# A nanobody against an NfeD-like domain

A tryptophan set in a loop is the most distinctive residue of this site on the NfeD-like C-terminal domain-containing protein from Actinomycetes. Nearby strands offer valine and leucine side chains, and a glycine that leaves the backbone accessible. Variants of a nanobody against this surface were compared in turn with the best design so far, called the incumbent. All complexes were modeled, so structures and binding outcomes alike are predictions rather than measurements.

Target sequence: MARDASAVGRVGELVHPTRGADGPGEVKVRIRGASEIYLAWSEEPLPAGTAVLVVESRGARTVDVVPWSSPLPD

Starting binder: QWQLVESGGGLVQAGGSLRLSCTASGFTFSTYNMGWYRQTAGNEREWVAFIDIGGQTAYADSVKGRFTISRDNAKNTVYLQMNSLKPEDTAVYYCAARTEDEDEISWGQGTPVTVSS

Predicted starting complex, target first:
């Protein structure tokens, strides 16, 4: 299945925490003026409210994220 | 409608340095978030570095401290300075561009980098 790149390269905010390898969280990303929710994996656990950059898509509305330096991107 | 053209790849010995460039032709470069990705044969593309329109950066853990992304909006160019290169950095490096209005990332053609021991 081709990856969905709509969120890749965008900054979002975690609305549910990630658990590193133990489980995904959820990231809210603004795309063309609308908010979209993706399952989010990160290398280390990240708490809800963390600003994150989407760096890859796994498909099926699942993305990889890394911490982004601004915790309140809007 | 746009082109992203990477350059600067080549063969380099471990411990060496290369500077990759990616020049955009087309519309307003300064409104694009830019990134570098790399791909080895048989693997999926791996994210390397990112720079937003304001110059804020992020790096993959595997390259932190060794690679630096930068941009020159006057030249429509994003750079990747790669220092302390290792054989595991061998890959085809791709420039990528993202704007708010695009559903998909724009990709360059790639520039191969080979790091020999």
């Amino acid at each position: 299945m081709a990856r969905d790149a709509s969120a890749v390269g965008r900054v979002g905010e975690l609305v549910h925490p990630t658990r590193g390898a133990d489980g995904p969280g959820e990231v809210k990303v603004r795309i063309r003026g609308a908010s979209e929710i993706y399952l989010a994996w990160s290398e280390e656990p990240l708490p809800a409210g963390t600003a994150v950059l989407v760096v890859e898509s796994r498909g099926a509305r699942t993305v990889d994220v890394v911490p982004w330096s601004s915790p309140l991107p809007d | 409608q746009w082109q992203l053209v990477e350059s600067g790849g080549g063969l380099v010995q471990a411990g060496g340095s290369l500077r990759l460039s990616c020049t955009a032709s087309g519309f307003t470069f300064s409104t694009y978030n830019m990134g570098w990705y790399r791909q080895t044969a048989g693997n999926e593309r791996e994210w390397v570095a990112f720079i937003d329109i304001g110059g804020q950066t992020a790096y993959a853990d595997s390259v932190k401290g060794r690679f630096t992304i930068s941009r020159d909006n006057a030249k429509n160019t994003v750079y990747l300075q790669m220092n302390s290169l290792k054989p595991e950095d061998t890959a085809v490096y791709y420039c990528a561009a993202r704007t708010e209005d695009e559903d998909e990332i724009s990709w360059g053609q790639g520039t191969p980098v080979t790091v020999s021991s």

Numbering is sequential along each chain and follows no antibody scheme.

## Design 1: R98K

R98K, in CDR3, likely disfavored complex formation severely, and the starting design remained the incumbent. The arginine had lain against target Gly9 and Arg10 while hydrogen-bonding to the backbone of Ala5, Ser6 and Val8. With lysine, the binder could not be placed reliably. Since the charge was preserved, arginine's broad array of hydrogen-bond donors was probably what mattered.

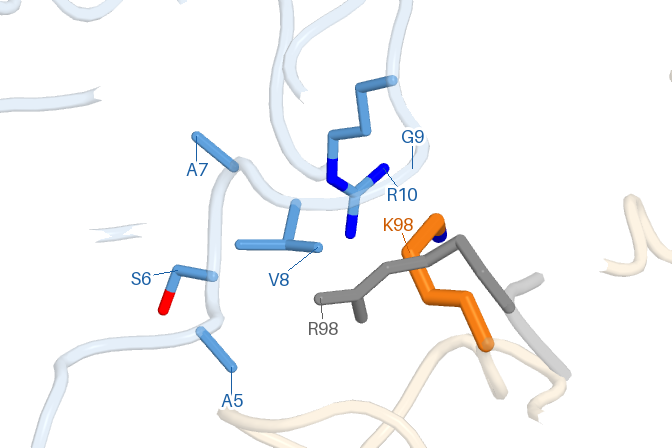
R98K is laid onto the earlier pose, with the old side chain gray, the new one orange and target Ala5 through Arg10 blue. Dashes in these pictures mark polar contacts in a single prediction; the description keeps to bonds found in a majority of the models.

## Design 2: D52N

For binding the target, D52N presumably made the binder inferior to the incumbent. Asp52 of CDR2 had rested against target Trp68, whereas the variant had no dependable modeled position. Asparagine is similar in size but neutral, a difference whose cost the ring contact alone did not explain.

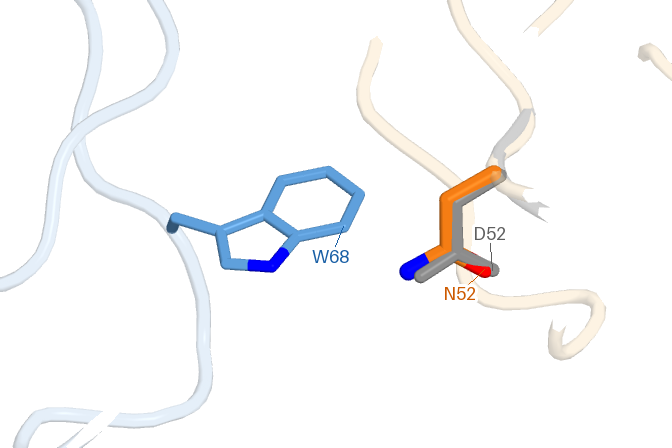
D52N is laid onto the earlier pose beside target Trp68.

## Design 3: D103E and I105F

D103E with I105F likely gave a poorer binder than the incumbent. In CDR3, the backbone of Asp103 had hydrogen-bonded to target Ser6, and Ile105 had touched target Val8. Both replacements were larger and may have crowded the interface, but the pose was uncertain and neither edit was tested alone.

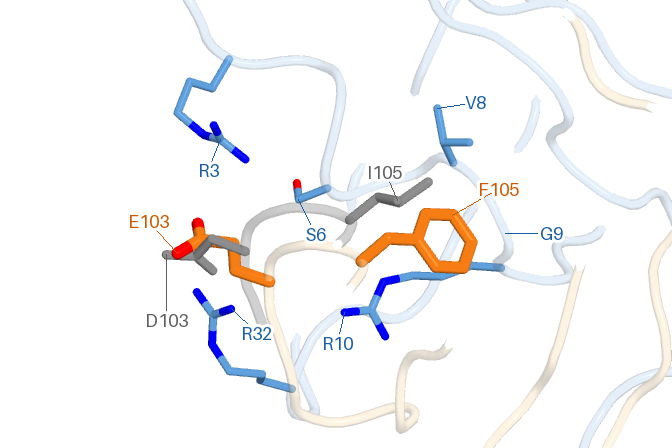
D103E and I105F are shown with target Arg3, Ser6, Val8, Gly9, Arg10 and Arg32.

## Design 4: N33L

When N33L entered CDR1, predicted affinity rose, and this design became the incumbent. Asparagine had hydrogen-bonded to the backbone of target Gly9; leucine instead nestled against Gly9, Leu53 and Trp68. Covering this nonpolar patch apparently outweighed the lost bond.

The pose also shifted. Binder Phe50 left target Trp68 and reached Val55, binder Asp103 gained a salt bridge to target Arg32, and binder Glu100 lost its backbone hydrogen bond to target Arg10.

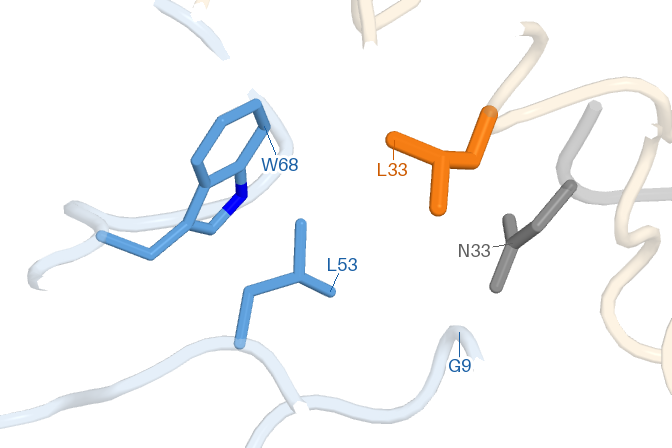
N33L is shown with target Gly9, Leu53 and Trp68.

## Design 5: I53P

I53P seemed to leave predicted affinity about the same, and was not kept. Neither residue at this CDR2 position held a lasting contact with the target, which may explain the tolerance. Binder Asp103 lost its backbone hydrogen bond to target Arg10 and its close fit against Arg32 at no evident cost.

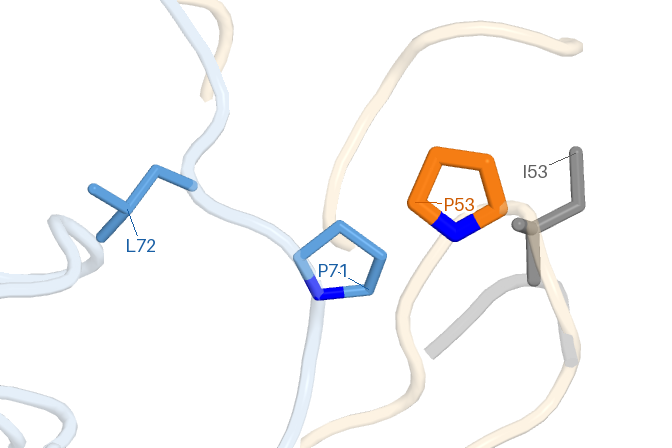
I53P is shown with target Pro71 and Leu72.

## Design 6: L33F and I53L

Together, L33F and I53L likely disfavored complex formation. Binder Phe33 met target Val8 and Gly9 but gave up leucine's contacts with Leu53 and Trp68. Binder position 53 remained disengaged, so a poorly fitting ring was the more plausible cause, although the pair did not isolate it.

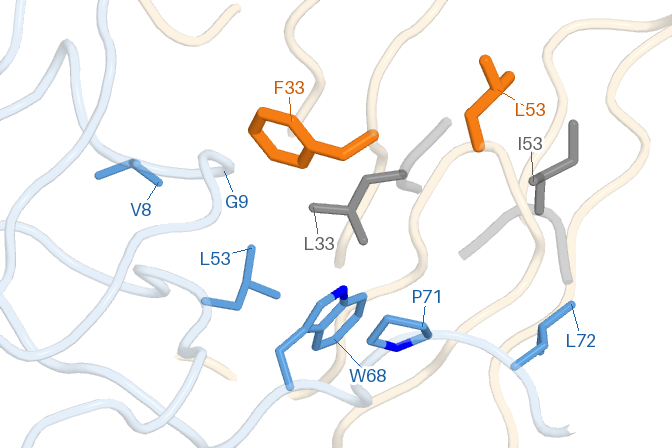
L33F and I53L are shown with target Val8, Gly9, Leu53, Trp68, Pro71 and Leu72.

## Design 7: R98Q and E104Q

R98Q with E104Q presumably left the design inferior to the incumbent in binding. Binder Gln98 still touched target Gly9 but lacked arginine's hydrogen bonds to the backbone of Ser6, Val8 and Gly9. Binder position 104 only grazed the target before and after. The lost bonds offered an explanation consistent with R98K, though removing the glutamate's charge may have contributed.

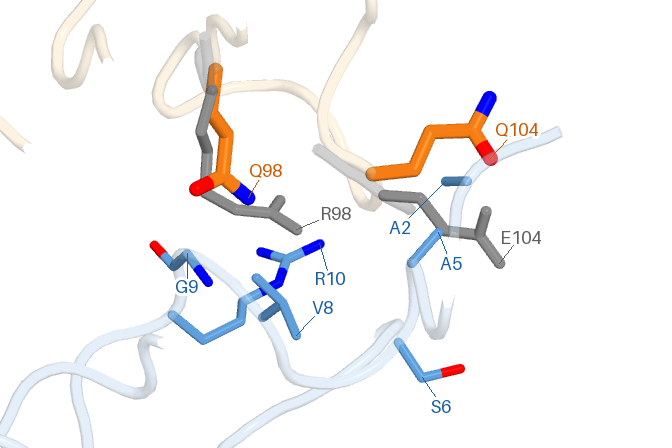
R98Q and E104Q are shown with target Ala2, Ala5, Ser6, Val8, Gly9 and Arg10.

## Design 8: T57K

T57K, in CDR2, likely produced a better binder than the incumbent, and was carried forward. Threonine and lysine both merely brushed target Trp68, so the contacts did not account for the gain.

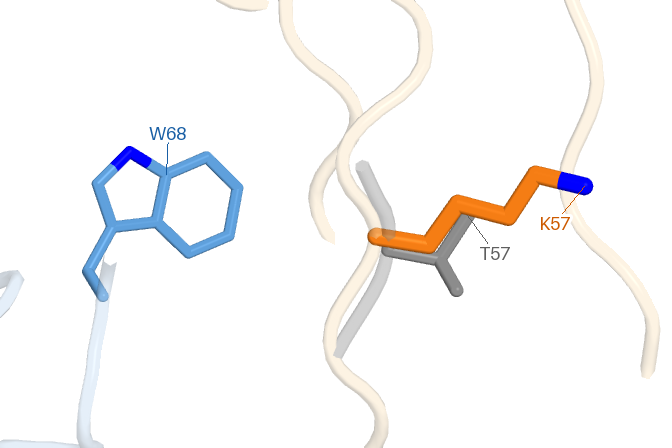
T57K is shown with target Trp68.

## Design 9: A58W

With A58W in the binder, predicted affinity fell sharply. The small CDR2 alanine had sat against target Trp68. Tryptophan kept that contact, reached target Leu53 and Val66, and hydrogen-bonded to the backbone of Pro67. However, binder Leu33 and Gln56 lost their hold on target Trp68, and binder Trp47 no longer lay against target Glu56. The bulky ring apparently made its contacts at its neighbors' expense.

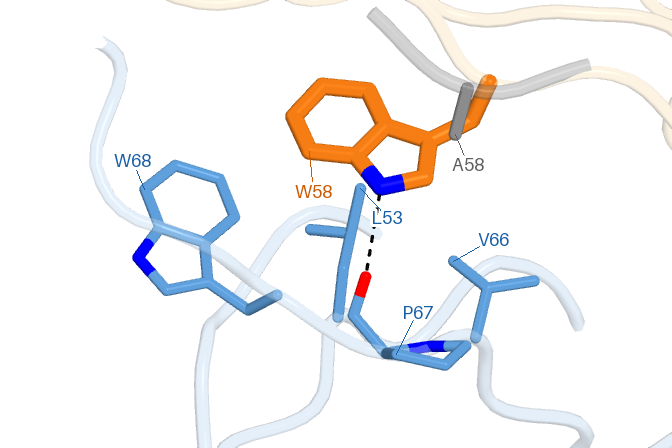
A58W is shown with target Leu53, Val66, Pro67 and Trp68.

## Design 10: F50D

F50D seemed to diminish predicted affinity greatly. Phe50 of CDR2 had covered target Leu53 and Val55, and with aspartate no trustworthy arrangement emerged. A carboxylate is costly to strip of water, and these hydrocarbon side chains presumably offered nothing in return.

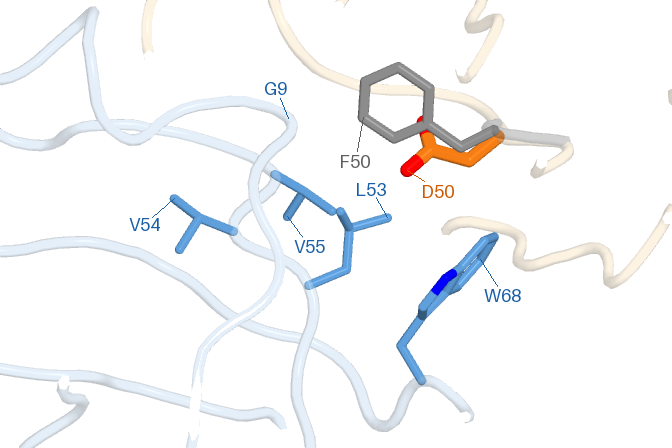
F50D is laid onto the earlier pose with target Gly9, Leu53, Val54, Val55 and Trp68.

## Design 11: I105L

I105L likely favored complex formation, and the design became the incumbent. Both isomers touched target Val8, while nearby binder Asp103 gained a hydrogen bond to target Ser6. Moving the side-chain branch away from the backbone may have let CDR3 settle more comfortably.

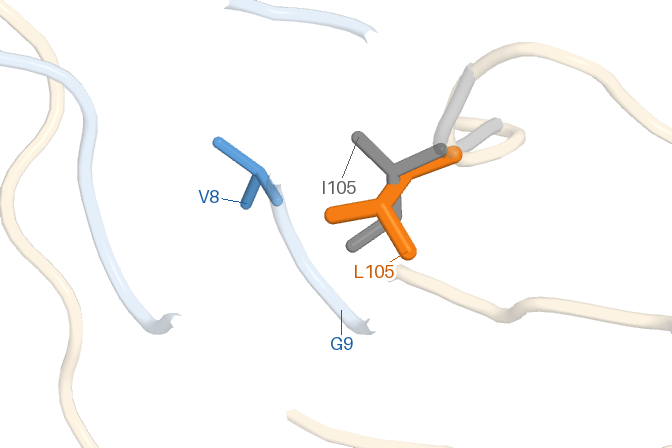
I105L is shown with target Val8 and Gly9.

## Design 12: D52L

In binding terms, D52L presumably made the design inferior to the incumbent. Leucine reached beyond target Trp68 to Gly9 and Leu53, and the pose shifted. Binder Leu33 lost target Leu53 and Trp68, while binder Trp47 lost its backbone hydrogen bond to target Glu56. The binder's two leucines appeared to compete for one patch.

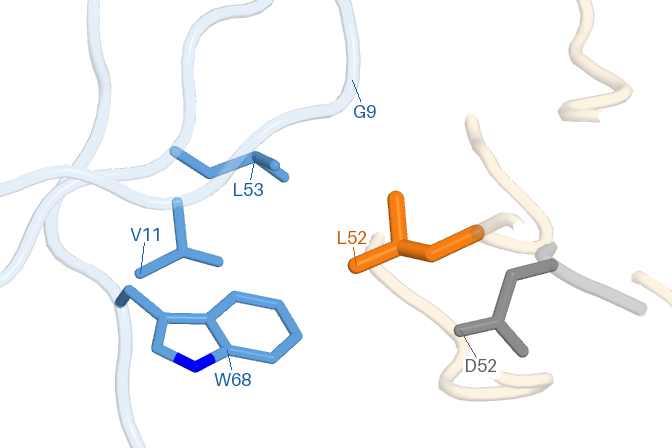
D52L is shown with target Gly9, Val11, Leu53 and Trp68, the old binder laid onto the new pose.

## Design 13: D52N

D52N, repeated in this later background, again gave a likely poorer binder than the incumbent. Asparagine kept the contact with target Trp68, but binder Gln56 lost a hydrogen bond to target Ser69. Aspartate may have helped organize CDR2 in a way that neither asparagine nor leucine could.

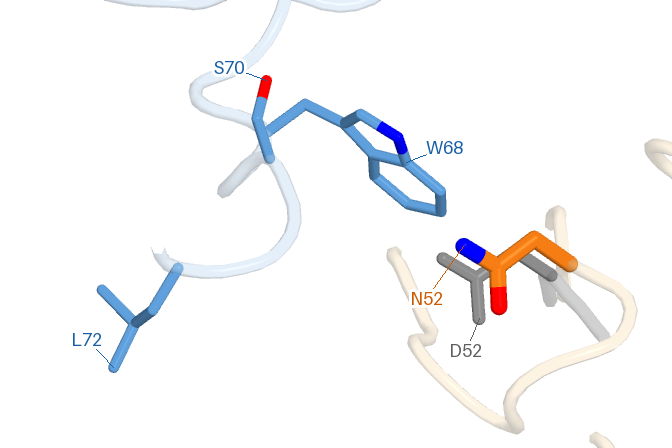
D52N is shown with target Trp68, Ser70 and Leu72.

## Design 14: Q56S and E100D

When Q56S and E100D were introduced, predicted affinity rose, and both were carried forward. Binder Ser56 still touched target Trp68 and hydrogen-bonded to Ser70, though no longer to Ser69. Binder Asp100 lacked glutamate's glancing contact with target Asp74. Binder Arg98 traded a hydrogen bond to the backbone of target Val8 for one to Pro73, and binder Asp103 lost its bond to target Ser6. These mixed changes did not clearly explain the gain, and neither edit could be credited alone.

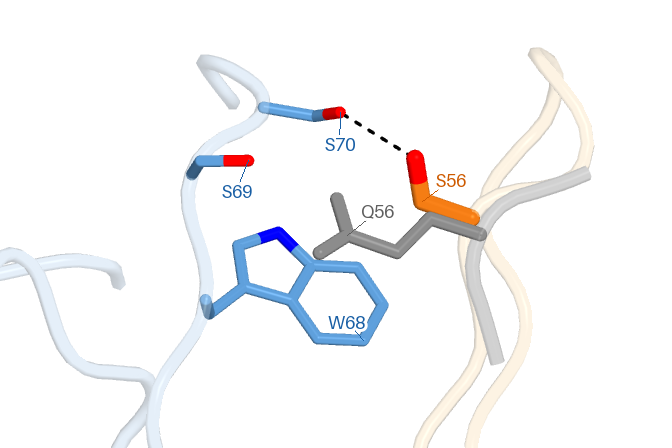
Q56S is shown with target Trp68, Ser69 and Ser70.

## Design 15: L33S

L33S seemed to diminish predicted affinity. Leucine had spanned target Gly9, Leu53, Trp68 and Leu72, whereas serine hydrogen-bonded to the Gly9 backbone, as asparagine once had. Binder Tyr32 also lost contact with target Pro73. Again, a polar bond appeared a poor substitute for nonpolar coverage.

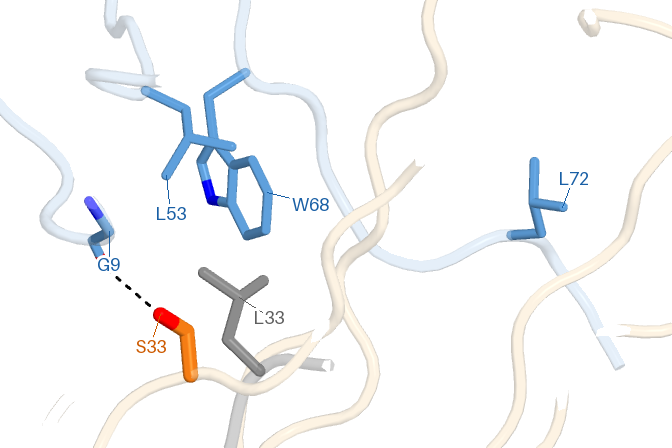
L33S is shown with target Gly9, Leu53, Trp68 and Leu72.

## Design 16: K57F

K57F likely disfavored complex formation by a wide margin. Lysine had only skimmed target Trp68, while phenylalanine's backbone hydrogen-bonded to target Ser69. The pose shifted, and binder Tyr32, Leu33 and Trp47 no longer rested against target Pro73, Leu72 and Glu56, respectively. The rearrangement probably cost more than the new bonding supplied.

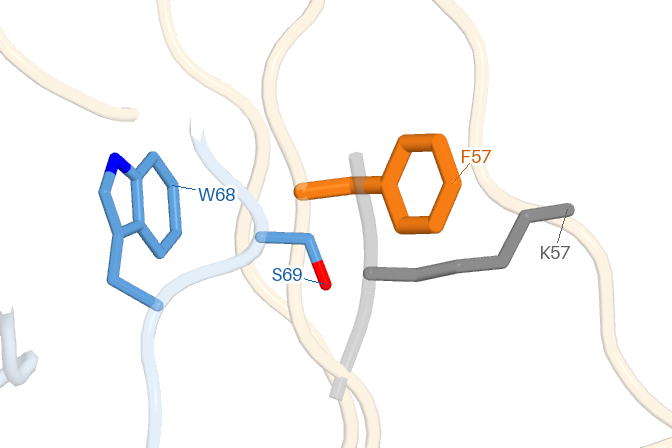
K57F is shown with target Trp68 and Ser69.

## The resulting binder

Design 14 was the best overall. It carried N33L, Q56S, T57K, E100D and I105L, had a confidently modeled interface, and was predicted to bind far better than the start.

Final sequence: QWQLVESGGGLVQAGGSLRLSCTASGFTFSTYLMGWYRQTAGNEREWVAFIDIGGSKAYADSVKGRFTISRDNAKNTVYLQMNSLKPEDTAVYYCAARTDDEDELSWGQGTPVTVSS

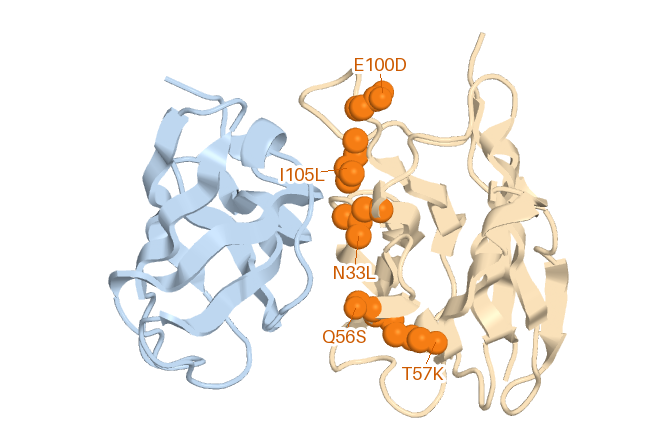
The whole final complex is shown with the target pale blue, the binder pale orange and side chains that differ from the start as orange spheres.

## What this target wants

The predictions favored fitted nonpolar cover for the target's strands and Trp68. Binder Leu33 spanned target Gly9, Leu53 and Trp68, binder Phe50 covered target Leu53 and Val55, and binder Leu105 met target Val8. In the binder's framework, Trp47 and Tyr37 engaged target Val55 but were never varied.

On the polar side, the predictions favored arginine at binder position 98, donating hydrogen bonds to the target backbone. Binder Asp103 and Glu104 formed salt bridges with target Arg32 and Arg3, though their separate worth was untested. Around target Trp68, the preferred CDR2 had Asp52, Lys57 and a small Ala58, with Ser56 supported only in combination with Asp100 in CDR3.

The predictions argued against replacing binder Arg98, placing a small polar residue at 33 or an acid at 50, neutralizing 52, or adding aromatic bulk at 57 or 58. New contacts at 52, 57 and 58 were a poor bargain when they displaced those the neighboring residues already made.